# Tuning an antibody Fv against a Roseburia DUF3793 protein

The surface we are looking at belongs to a DUF3793 family protein from Roseburia. Our antibody Fv covers a broad stretch of it, with the light chain against the N-terminal helices and the heavy chain across loops that mix polar and aromatic side chains.

Here is the target: MSQEVYEMITRLDRERIETHLVVQCAPMISGMKVSNLLNVEKKLAPQMKQVLERSGISYYLLLESEDKATFLVYREDGLKAYLMQDRVCQSMKSFGYESLDLSDVLSRFQKRYADCMEQIAEFPHEMGLLLGYPVEDVEGFIENKGHNYLYAGYWKVYGHVEEKKALFNRYEEARKVLIQLLASGRSVSEMAACYA

And here is the starting Fv: VH: EVQLLESGGGVVQPGGSLRLSCAASGFTLKYSNMNWVRQAPGRGLEWVSAIEAGDSYTYYADSVKGRFTISRDNSKNTLYLQMNSLRAEDTAVYYCAKLRFYGGPFLGGYYIDYWGQGTLVTVSS VL: DIVMTQSPLSLPVTPGEPASISCRSSQSLLLDGGLVGLDWYLQKPGQSPQLLIYLEWNRFSGVPDRFSGSGSGTDFTLKISRVEAEDVGVYYCMQSLQLPYTFGQGTRLEIK

A model of the two together, with the target as the first chain:
Amino acid sequence: MSQEVYEMITRLDRERIETHLVVQCAPMISGMKVSNLLNVEKKLAPQMKQVLERSGISYYLLLESEDKATFLVYREDGLKAYLMQDRVCQSMKSFGYESLDLSDVLSRFQKRYADCMEQIAEFPHEMGLLLGYPVEDVEGFIENKGHNYLYAGYWKVYGHVEEKKALFNRYEEARKVLIQLLASGRSVSEMAACYA
Amino acid sequence: EVQLLESGGGVVQPGGSLRLSCAASGFTLKYSNMNWVRQAPGRGLEWVSAIEAGDSYTYYADSVKGRFTISRDNSKNTLYLQMNSLRAEDTAVYYCAKLRFYGGPFLGGYYIDYWGQGTLVTVSS
Amino acid sequence: DIVMTQSPLSLPVTPGEPASISCRSSQSLLLDGGLVGLDWYLQKPGQSPQLLIYLEWNRFSGVPDRFSGSGSGTDFTLKISRVEAEDVGVYYCMQSLQLPYTFGQGTRLEIK
């Protein structure tokens, strides 16, 4: 994240859920990724649900604490299509997923995510796939145990570095645009409709 | 309930060796990034060493590299710091510290959520 | 190595009044996803450090809402809206962006 973008973020109202959505989920809102994680204070969850439902964006609770919540936020048709790609499907099956029905996938992932965050199980590497990362980079991460990456941005890159640097720049530009739209009075639902 | 209890501190002459232990409970040490952090008397905090969850990748501060070895025994849920060739400047309270990810390793963001009580190591002639 | 510089190093405060502690990093602590690799710890007298704020502004479980964090990527502030007697101790900022993790010198908060 550039210093310019960070300064734009500091001017936004952190009590508004839409601030957190444009900051954490810009690639998904702008249609460049199938999903993002969203970490918010629990008090903002009702606002989050209203905004996302109005925007045609799906969400799934992964972990909840006393005052914080983590959601997967995603475009349902896009995520389903991604999981049906042959190489993605094979990789998901290697993690023990027998059914690739999205409801079953999210339910199993939720438990594996929660167990990892409570430090009673190892990291569920299929998280990278559910975040829409390239299989090449997810598998590269596993093979190298998170080391020997060629570049680190939105994720650790193991191949096609220049292409992924360009993609990360597009993510950053999209975040700038969405922050500017939010500051000018546009809603996330208007933004999501523009890229639908 | 997460608990970390260090032991093995004591007085040792320069050039000597000590092995610190950190007994962990309330979580599985194998699945946690663990650290040693030290605090010299009347001084601030200094990171010393880390061991990654799952695998045996280890990291050391330059001041201790080659002299200290971090390790763990998963069957005992215990973290160790083997300290060799000790120097006066290694005199400190040594803390075992548990590191946590925010959201997951792809997002980055680490913080120490729990510290042990500390164990005092004194290196003096 | 990232150098963390705190001010003030000593902070006498009257109970019930606000307090503010600054921390500056020698380089940006910005992470992806809107995260900032800056944490705050309190070491009470005779105790080990305990987490207050992680990743710039997130309060750890059980930390009172009178504690808040803010920042600008290199300049960070911990605020206590109304200081209480149990807040006495040394406050440390730590960067968690990259190894070696590094701490500020500490700010000793004392009751006048």
């Amino acid at each position: 994240m550039s210093q310019e973008v960070y300064e734009m973020i500091t001017r936004l109202d952190r009590e508004r859920i839409e601030t957190h959505l444009v900051v954490q989920c810009a690639p998904m809102i702008s249609g460049m990724k199938v999903s993002n994680l969203l970490n918010v204070e629990k008090k903002l969850a009702p606002q989050m649900k209203q905004v996302l439902e109005r925007s045609g964006i799906s969400y799934y609770l992964l972990l909840e604490s006393e005052d914080k919540a983590t959601f997967l936020v995603y475009r349902e048709d896009g995520l389903k299509a991604y999981l049906m790609q042959d190489r993605v499907c094979q990789s998901m099956k290697s993690f023990g997923y027998e059914s690739l029905d999205l409801s079953d996938v999210l339910s199993r992932f939720q438990k594996r995510y929660a167990d990892c965050m409570e430090q009673i199980a190892e990291f569920p590497h299929e998280m990278g796939l559910l975040l829409g990362y390239p299989v090449e980079d997810v598998e590269g991460f596993i093979e190298n145990k998170g080391h020997n990456y060629l570049y680190a941005g939105y994720w650790k890159v193991y191949g096609h570095v220049e292409e992924k640097k360009a993609l990360f720049n597009r993510y950053e530009e999209a975040r700038k645009v969405l922050i500017q739209l939010l500051a000018s009075g546009r809603s996330v639902s208007e933004m999501a409709a523009c890229y639908a | 309930e997460v608990q970390l209890l260090e032991s093995g501190g004591g007085v040792v002459q320069p050039g000597g060796s000590l092995r610190l232990s950190c007994a962990a409970s309330g979580f599985t040490l194998k699945y946690s990034n663990m650290n040693w952090v030290r605090q010299a008397p009347g001084r601030g905090l200094e990171w010393v060493s880390a061991i990654e969850a799952g695998d045996s990748y280890t990291y050391y501060a330059d001041s201790v590299k080659g002299r200290f070895t971090i390790s763990r025994d998963n069957s005992k849920n215990t973290l160790y710091l083997q300290m060799n060739s000790l120097r006066a400047e290694d005199t400190a309270v040594y803390y075992c510290a548990k590191l946590r990810f925010y959201g997951g390793p792809f997002l980055g963001g680490y913080y120490i959520d729990y510290w042990g009580q500390g164990t005092l190591v004194t290196v003096s002639s | 190595d990232i150098v963390m510089t705190q001010s003030p190093l000593s902070l006498p405060v009257t109970p019930g009044e606000p307090a503010s502690i600054s921390c500056r990093s020698s380089q940006s602590l910005l992470l992806d996803g809107g995260l900032v690799g800056l944490d705050w710890y309190l070491q009470k007298p005779g105790q080990s450090p305990q987490l207050l704020i992680y990743l710039e502004w997130n309060r750890f479980s059980g930390v009172p809402d009178r504690f808040s964090g803010s920042g600008s990527g290199t300049d960070f502030t911990l605020k206590i809206s109304r200081v209480e007697a149990e807040d006495v101790g040394v406050y440390y900022c730590m960067q968690s962006l990259q190894l070696p993790y590094t701490f500020g010198q500490g700010t000793r908060l004392e009751i006048k």

Every structure and outcome you will meet is computed by a predictive model, and none is measured at the bench. H: and L: mark the binder's heavy and light chains, and residues without a prefix are the target's. Numbering runs sequentially along each chain, without an antibody numbering scheme. Each variant is made from, and compared with, the best design so far, which we call the reference.

## 1. H:Tyr31 to Gln

We begin in CDR-H1, where H:Tyr31 lies along the target loop from Gln119 to Glu122. Changing it to Gln is predicted to impair binding. The glutamine touches only Ile120, hydrogen bonding to its backbone. The pose shifts, and H:Thr28 and H:Lys98 lose their bonds to Gln119. The broad ring probably helps seat this loop.

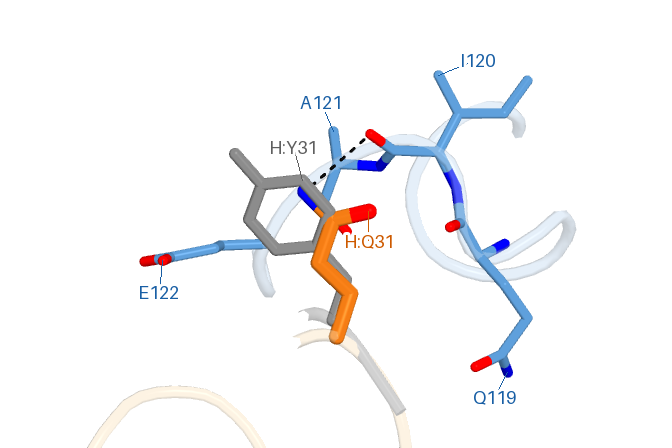
H:Tyr31 to Gln beside Gln119, Ile120, Ala121 and Glu122, with the old side chain gray, the new one orange and target residues blue. Only one of the repeated predictions is pictured each time, with dashes for its possible hydrogen bonds; a bond that most other predictions lack is treated as absent in the text.

## 2. H:Tyr31 to Lys

Now the same ring, resting on the same loop, becomes a lysine. The modelled interface deteriorates. Although acidic Glu122 might seem a natural partner, the lysine finds no lasting contact, and the binder moves, breaking several hydrogen bonds to Gln119. Neither flexible side chain seems able to replace a flat packing surface.

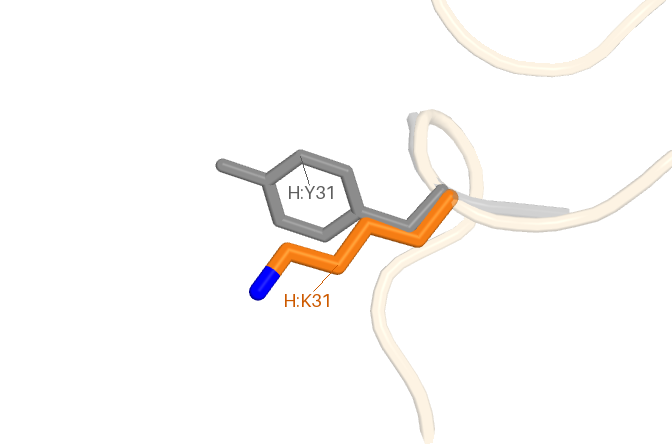
H:Tyr31 to Lys, with the old binder laid onto the new pose and no target residue near enough to draw.

## 3. L:Leu35 to Ile

In CDR-L1, L:Leu35 only grazes Met1. Swapping it for Ile leaves predicted binding about the same, and the reference stays. The isoleucine has no persistent partner, so its different branching probably matters little.

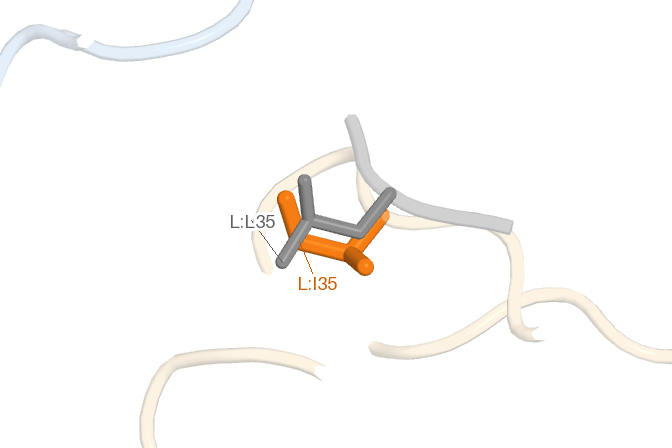
L:Leu35 to Ile, with no target residue near enough to draw.

## 4. H:Gly54 to Glu

H:Gly54, in CDR-H2, makes no regular contact with the target. Putting Glu here is predicted to improve binding, and this variant becomes the reference. The new side chain rests against Glu122 and hydrogen bonds to the backbone of Phe123. Those contacts apparently outweigh the cost of bringing like charges together.

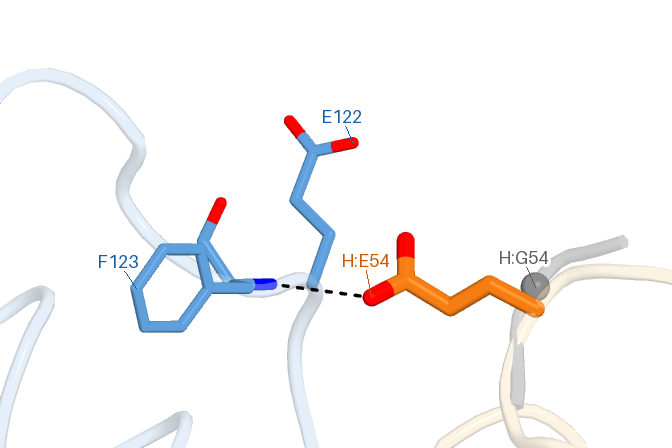
H:Gly54 to Glu beside Glu122 and Phe123.

## 5. L:Gly34 to Leu

Back in CDR-L1, L:Gly34 brushes Met1, Val23 and Arg175. With Leu in its place, the modelled interface deteriorates. The leucine does pack against Ile9 and Val23, and L:Asp32 gains a salt bridge to Arg175, but L:Trp57 leaves His20. The loop may need glycine's small size or backbone freedom more than extra hydrophobic contact.

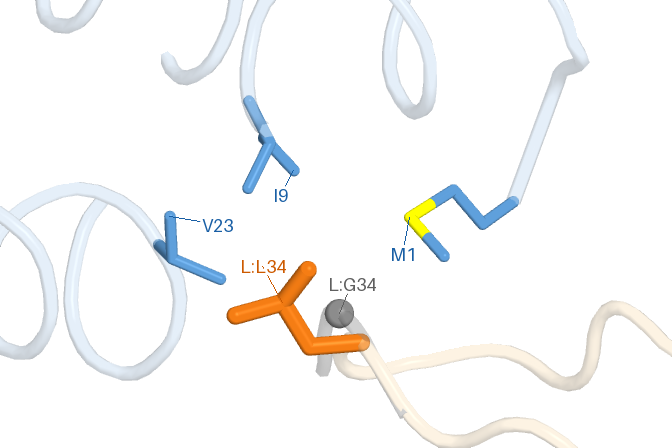
L:Gly34 to Leu beside Met1, Ile9 and Val23.

## 6. L:Leu30 to Trp

In the same loop, L:Leu30 nestles against Met1, Gln3 and Tyr6. The mutation to Trp is predicted to impair binding severely. The indole keeps Met1 and Tyr6 but loses Gln3, and the framework's L:Gly71 loses its backbone hydrogen bond to Tyr6. The larger ring probably disturbs how the light chain sits on this helix.

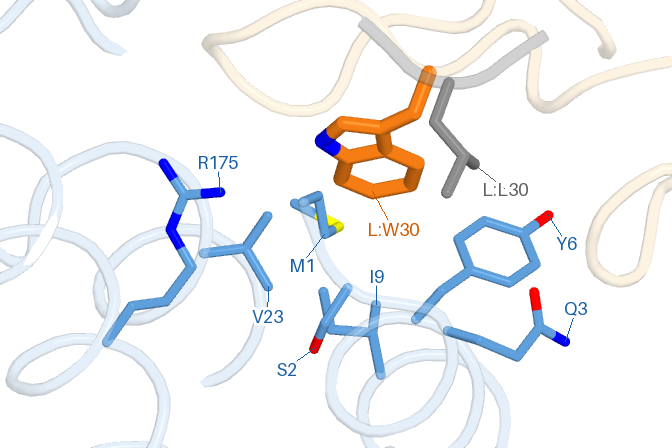
L:Leu30 to Trp among Met1, Ser2, Gln3, Tyr6, Ile9, Val23 and Arg175.

## 7. H:Leu99 to Glu

H:Leu99, in CDR-H3, hydrogen bonds to Gln119 through its backbone. When it becomes Glu, the modelled interface holds about level, and we keep the leucine. The backbone bond survives, which likely explains the tolerance. H:Glu54 loses its bond to Phe123 at no evident cost, so that bond may not be the whole reason glutamate helps at H:54.

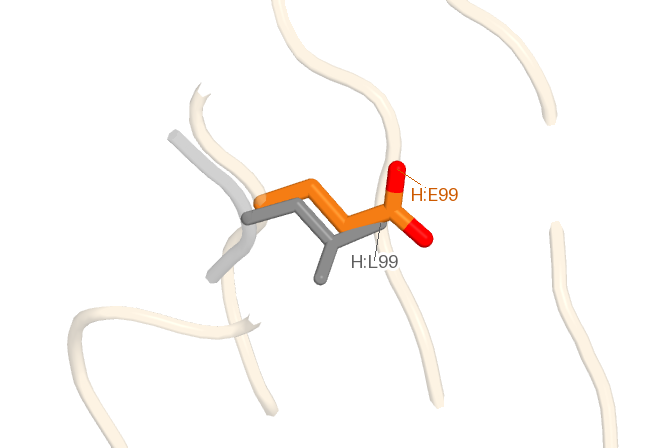
H:Leu99 to Glu, with no target residue near enough to draw.

## 8. L:Leu30 to Gly

We return to the leucine against Met1, Gln3 and Tyr6, and remove its side chain. This is predicted to impair binding. Glycine holds no contact, and both L:Glu56 and L:Gly71 lose hydrogen bonds to Tyr6. Taken with the tryptophan, this suggests that a medium-sized hydrophobic residue keeps the contacts around Tyr6 in register.

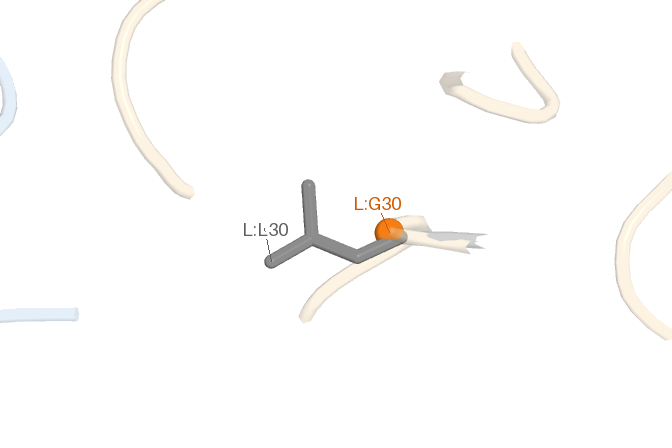
L:Leu30 to Gly, with the old binder laid onto the new pose and no target residue near enough to draw.

## 9. H:Phe106 to Tyr

In CDR-H3, H:Phe106 sits among Phe123, Met127, Gly128, Tyr133 and Phe141. Add a hydroxyl to make Tyr, and the modelled interface improves, giving us a new reference. The ring keeps its aromatic partners while easing off Met127 and Gly128. Elsewhere, H:Asp55 gains a salt bridge to Lys145 and H:Glu54 loses its bond to Phe123. The hydroxyl shows no hydrogen bond to the target, so the source of the gain is uncertain.

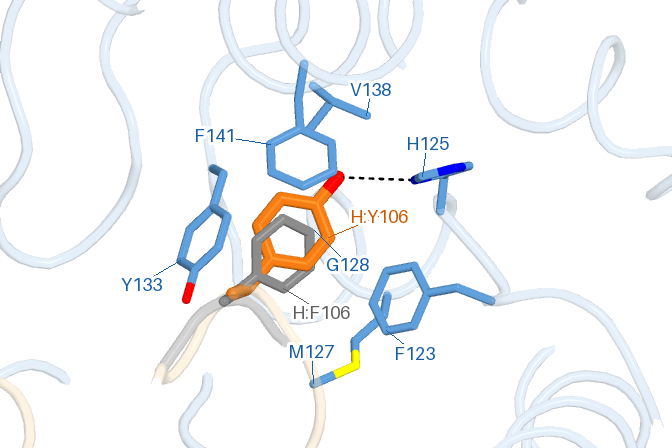
H:Phe106 to Tyr among Phe123, His125, Met127, Gly128, Tyr133, Val138 and Phe141.

## 10. L:Arg59 to Lys

L:Arg59, in CDR-L2, makes a backbone hydrogen bond to Lys68. Lysine preserves the charge, yet is predicted to impair binding. The bond fades to a glancing contact, and the H:Asp55 salt bridge goes too, although L:Ser61 gains a bond to Glu66. Arginine may help position this backbone in a way that charge alone cannot.

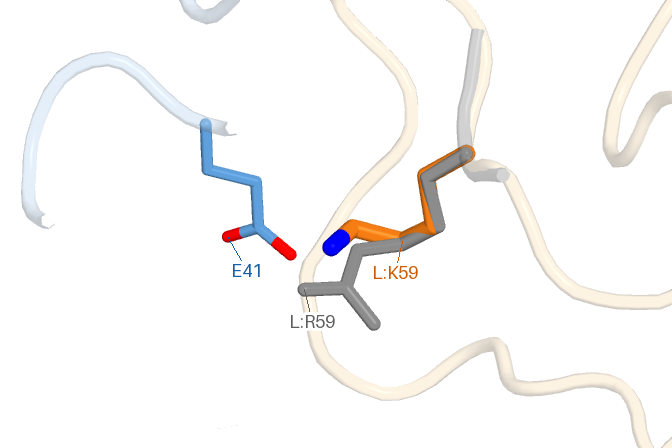
L:Arg59 to Lys beside Glu41.

## 11. L:Ser61 to Arg

Nearby, L:Ser61 skims the acidic pair Glu66 and Asp67. On mutation to Arg, the modelled interface deteriorates. No salt bridge forms, and the arginine merely brushes Glu66. Farther away, L:Asp32 leaves Gly153 and L:Ser72 loses its backbone bond to Tyr6, perhaps because the long side chain nudges the light chain.

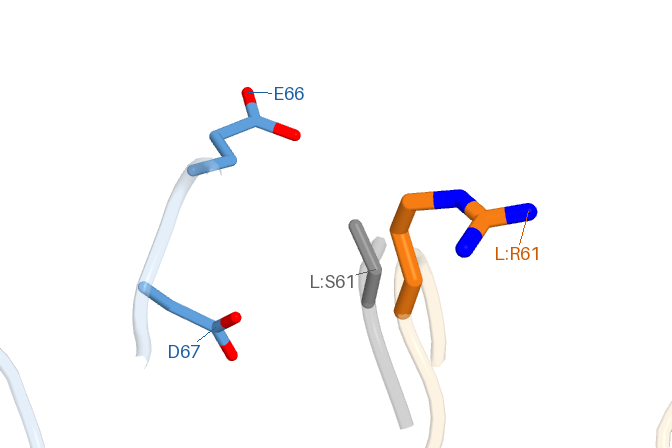
L:Ser61 to Arg beside Glu66 and Asp67.

## 12. H:Tyr102 to Gly

H:Tyr102 reaches from CDR-H3 to pack against Asn39, on a target strand. Cutting it back to Gly is predicted to impair binding sharply. Only a faint touch on Met117 remains, and contacts with Lys145 and Gly153 are lost elsewhere. So large an effect suggests that the tyrosine also supports the loop's shape, which glycine would loosen.

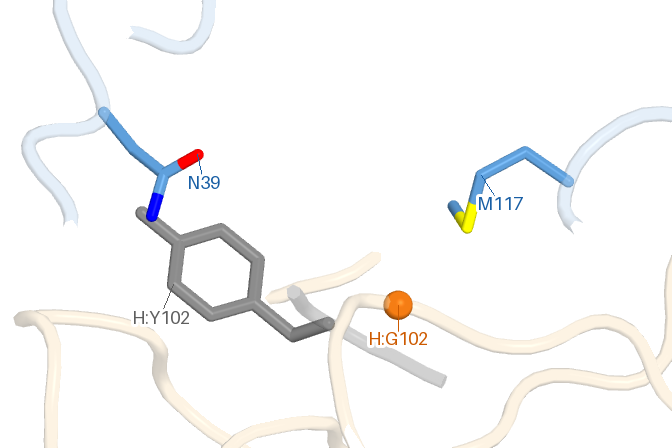
H:Tyr102 to Gly with Asn39 and Met117.

## 13. H:Asp55 to Ile

In CDR-H2, H:Asp55 both leans on Lys145 and forms a salt bridge with it. Replacing it with Ile makes little difference to predicted binding, so the aspartate stays. Isoleucine keeps the packing without the charge, which suggests that the salt bridge contributes little.

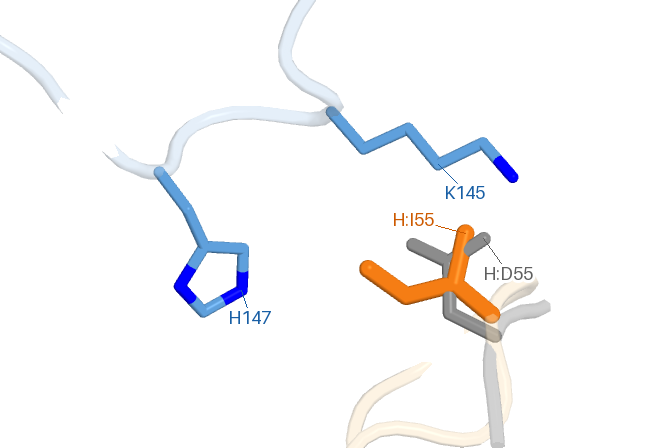
H:Asp55 to Ile beside Lys145 and His147.

## 14. H:Gly104 to Asp

H:Gly104, in CDR-H3, makes only slight contact with Met117. Aspartate here is predicted to improve binding, and we carry it forward. It packs against Met127 and hydrogen bonds to Tyr133, plausibly filling unused space while offering an acceptor to the tyrosine's hydroxyl. Meanwhile L:Ser72 and L:Gly73 gain bonds to Glu7, and the H:Asp55 salt bridge disappears.

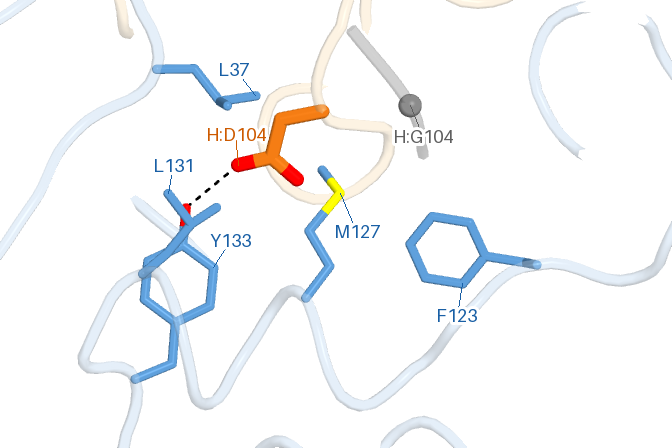
H:Gly104 to Asp among Leu37, Phe123, Met127, Leu131 and Tyr133.

## 15. L:Gly34 to Leu

We revisit this mutation with H:Tyr106 and H:Asp104 in place, and the glycine still just brushing Met1, Val23 and Arg175. The modelled interface deteriorates greatly. Leucine reaches Ile9, Val23 and Gln24, but L:Leu30 and L:Asp32 let go of Met1, and L:Ser72 loses Glu7. In both backgrounds, the added bulk seems to displace more useful contacts.

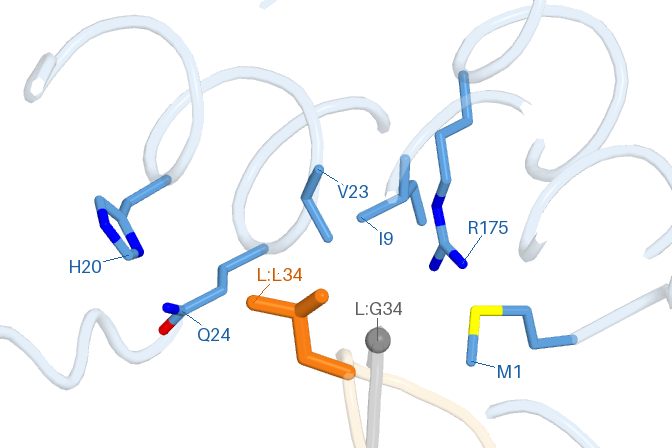
L:Gly34 to Leu among Met1, Ile9, His20, Val23, Gln24 and Arg175.

## 16. H:Thr28 to Ile

H:Thr28, in CDR-H1, pairs backbone to backbone with Gln119. With Ile, predicted binding is essentially unchanged, and the reference stands. The bond persists and the isoleucine adds packing on Ile120, while H:Tyr59 gains a bond to His147. The backbone pairing is probably what counts here.

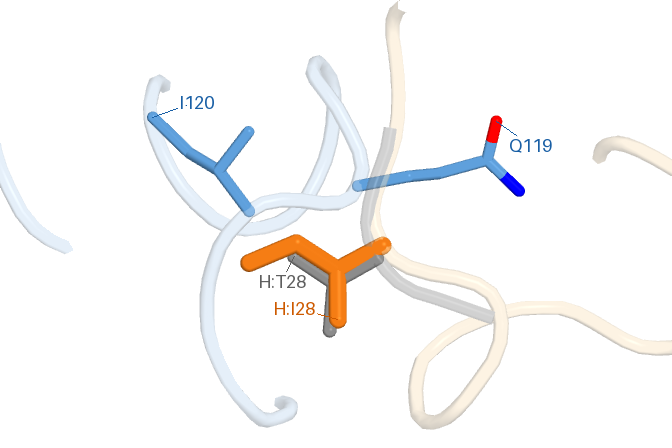
H:Thr28 to Ile beside Gln119 and Ile120.

## 17. H:Tyr106 to Phe

H:Tyr106 now lies against Phe123, Tyr133, Phe141 and Trp155. Taking it back to Phe is predicted to impair binding. The ring keeps the same partners, but H:Phe101 leaves Phe123, L:Glu56 loses its salt bridge to Arg14, and L:Ser72 loses Glu7. Tyrosine is thus favored in both directions, perhaps through a subtle effect on seating that its own contacts do not reveal.

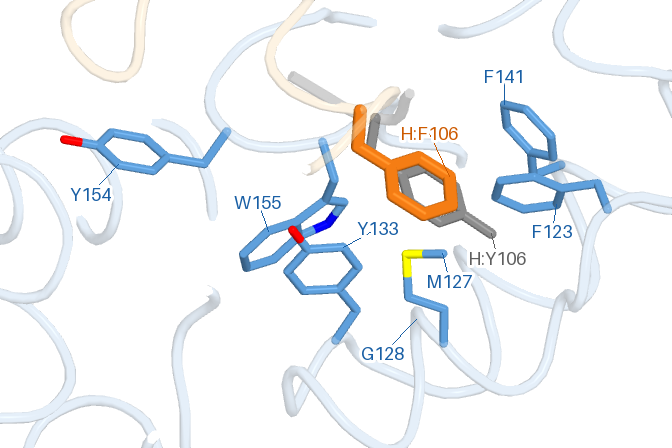
H:Tyr106 to Phe among Phe123, Met127, Gly128, Tyr133, Phe141, Tyr154 and Trp155.

The best design overall is variant 14, which combines H:Gly54 to Glu, H:Phe106 to Tyr and H:Gly104 to Asp. It is predicted to bind far better than the starting Fv, with a confidently modelled interface.

Here is its sequence: VH: EVQLLESGGGVVQPGGSLRLSCAASGFTLKYSNMNWVRQAPGRGLEWVSAIEAEDSYTYYADSVKGRFTISRDNSKNTLYLQMNSLRAEDTAVYYCAKLRFYGDPYLGGYYIDYWGQGTLVTVSS VL: DIVMTQSPLSLPVTPGEPASISCRSSQSLLLDGGLVGLDWYLQKPGQSPQLLIYLEWNRFSGVPDRFSGSGSGTDFTLKISRVEAEDVGVYYCMQSLQLPYTFGQGTRLEIK

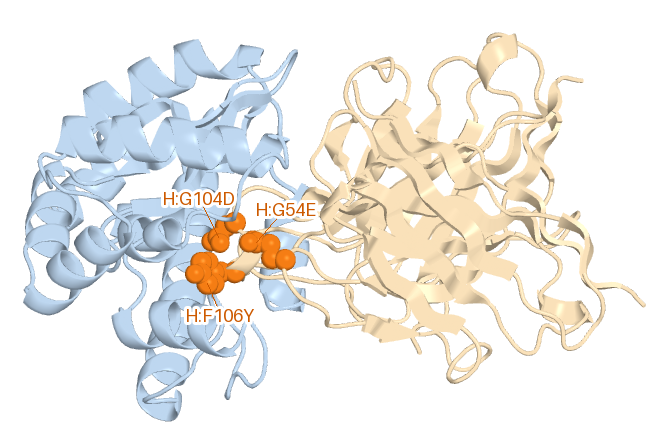
The final complex, with the target pale blue, the binder pale orange and side chains that differ from the start as orange spheres.

So what does this target want from a binder? In CDR-H3, the predictions favor tyrosine at H:106 against the aromatic patch of Phe123, Tyr133, Phe141 and Trp155, aspartate at H:104 to bond with Tyr133, and the ring of H:Tyr102 on Asn39. Along the loop from Gln119 to Glu122, they favor the flat surface of H:Tyr31 and, despite the like charge, glutamate over glycine at H:54. H:28 and H:99 hold Gln119 through their backbones and tolerate the side chains tried.

On the light chain, the predictions favor a medium-sized hydrophobic residue at L:30, with the hydrogen bonds to Tyr6 intact, along with glycine at L:34, arginine at L:59 and serine at L:61. They argue against crowding the N-terminal helices, stripping side chains that pack, and adding a positive charge simply because an acidic residue is near.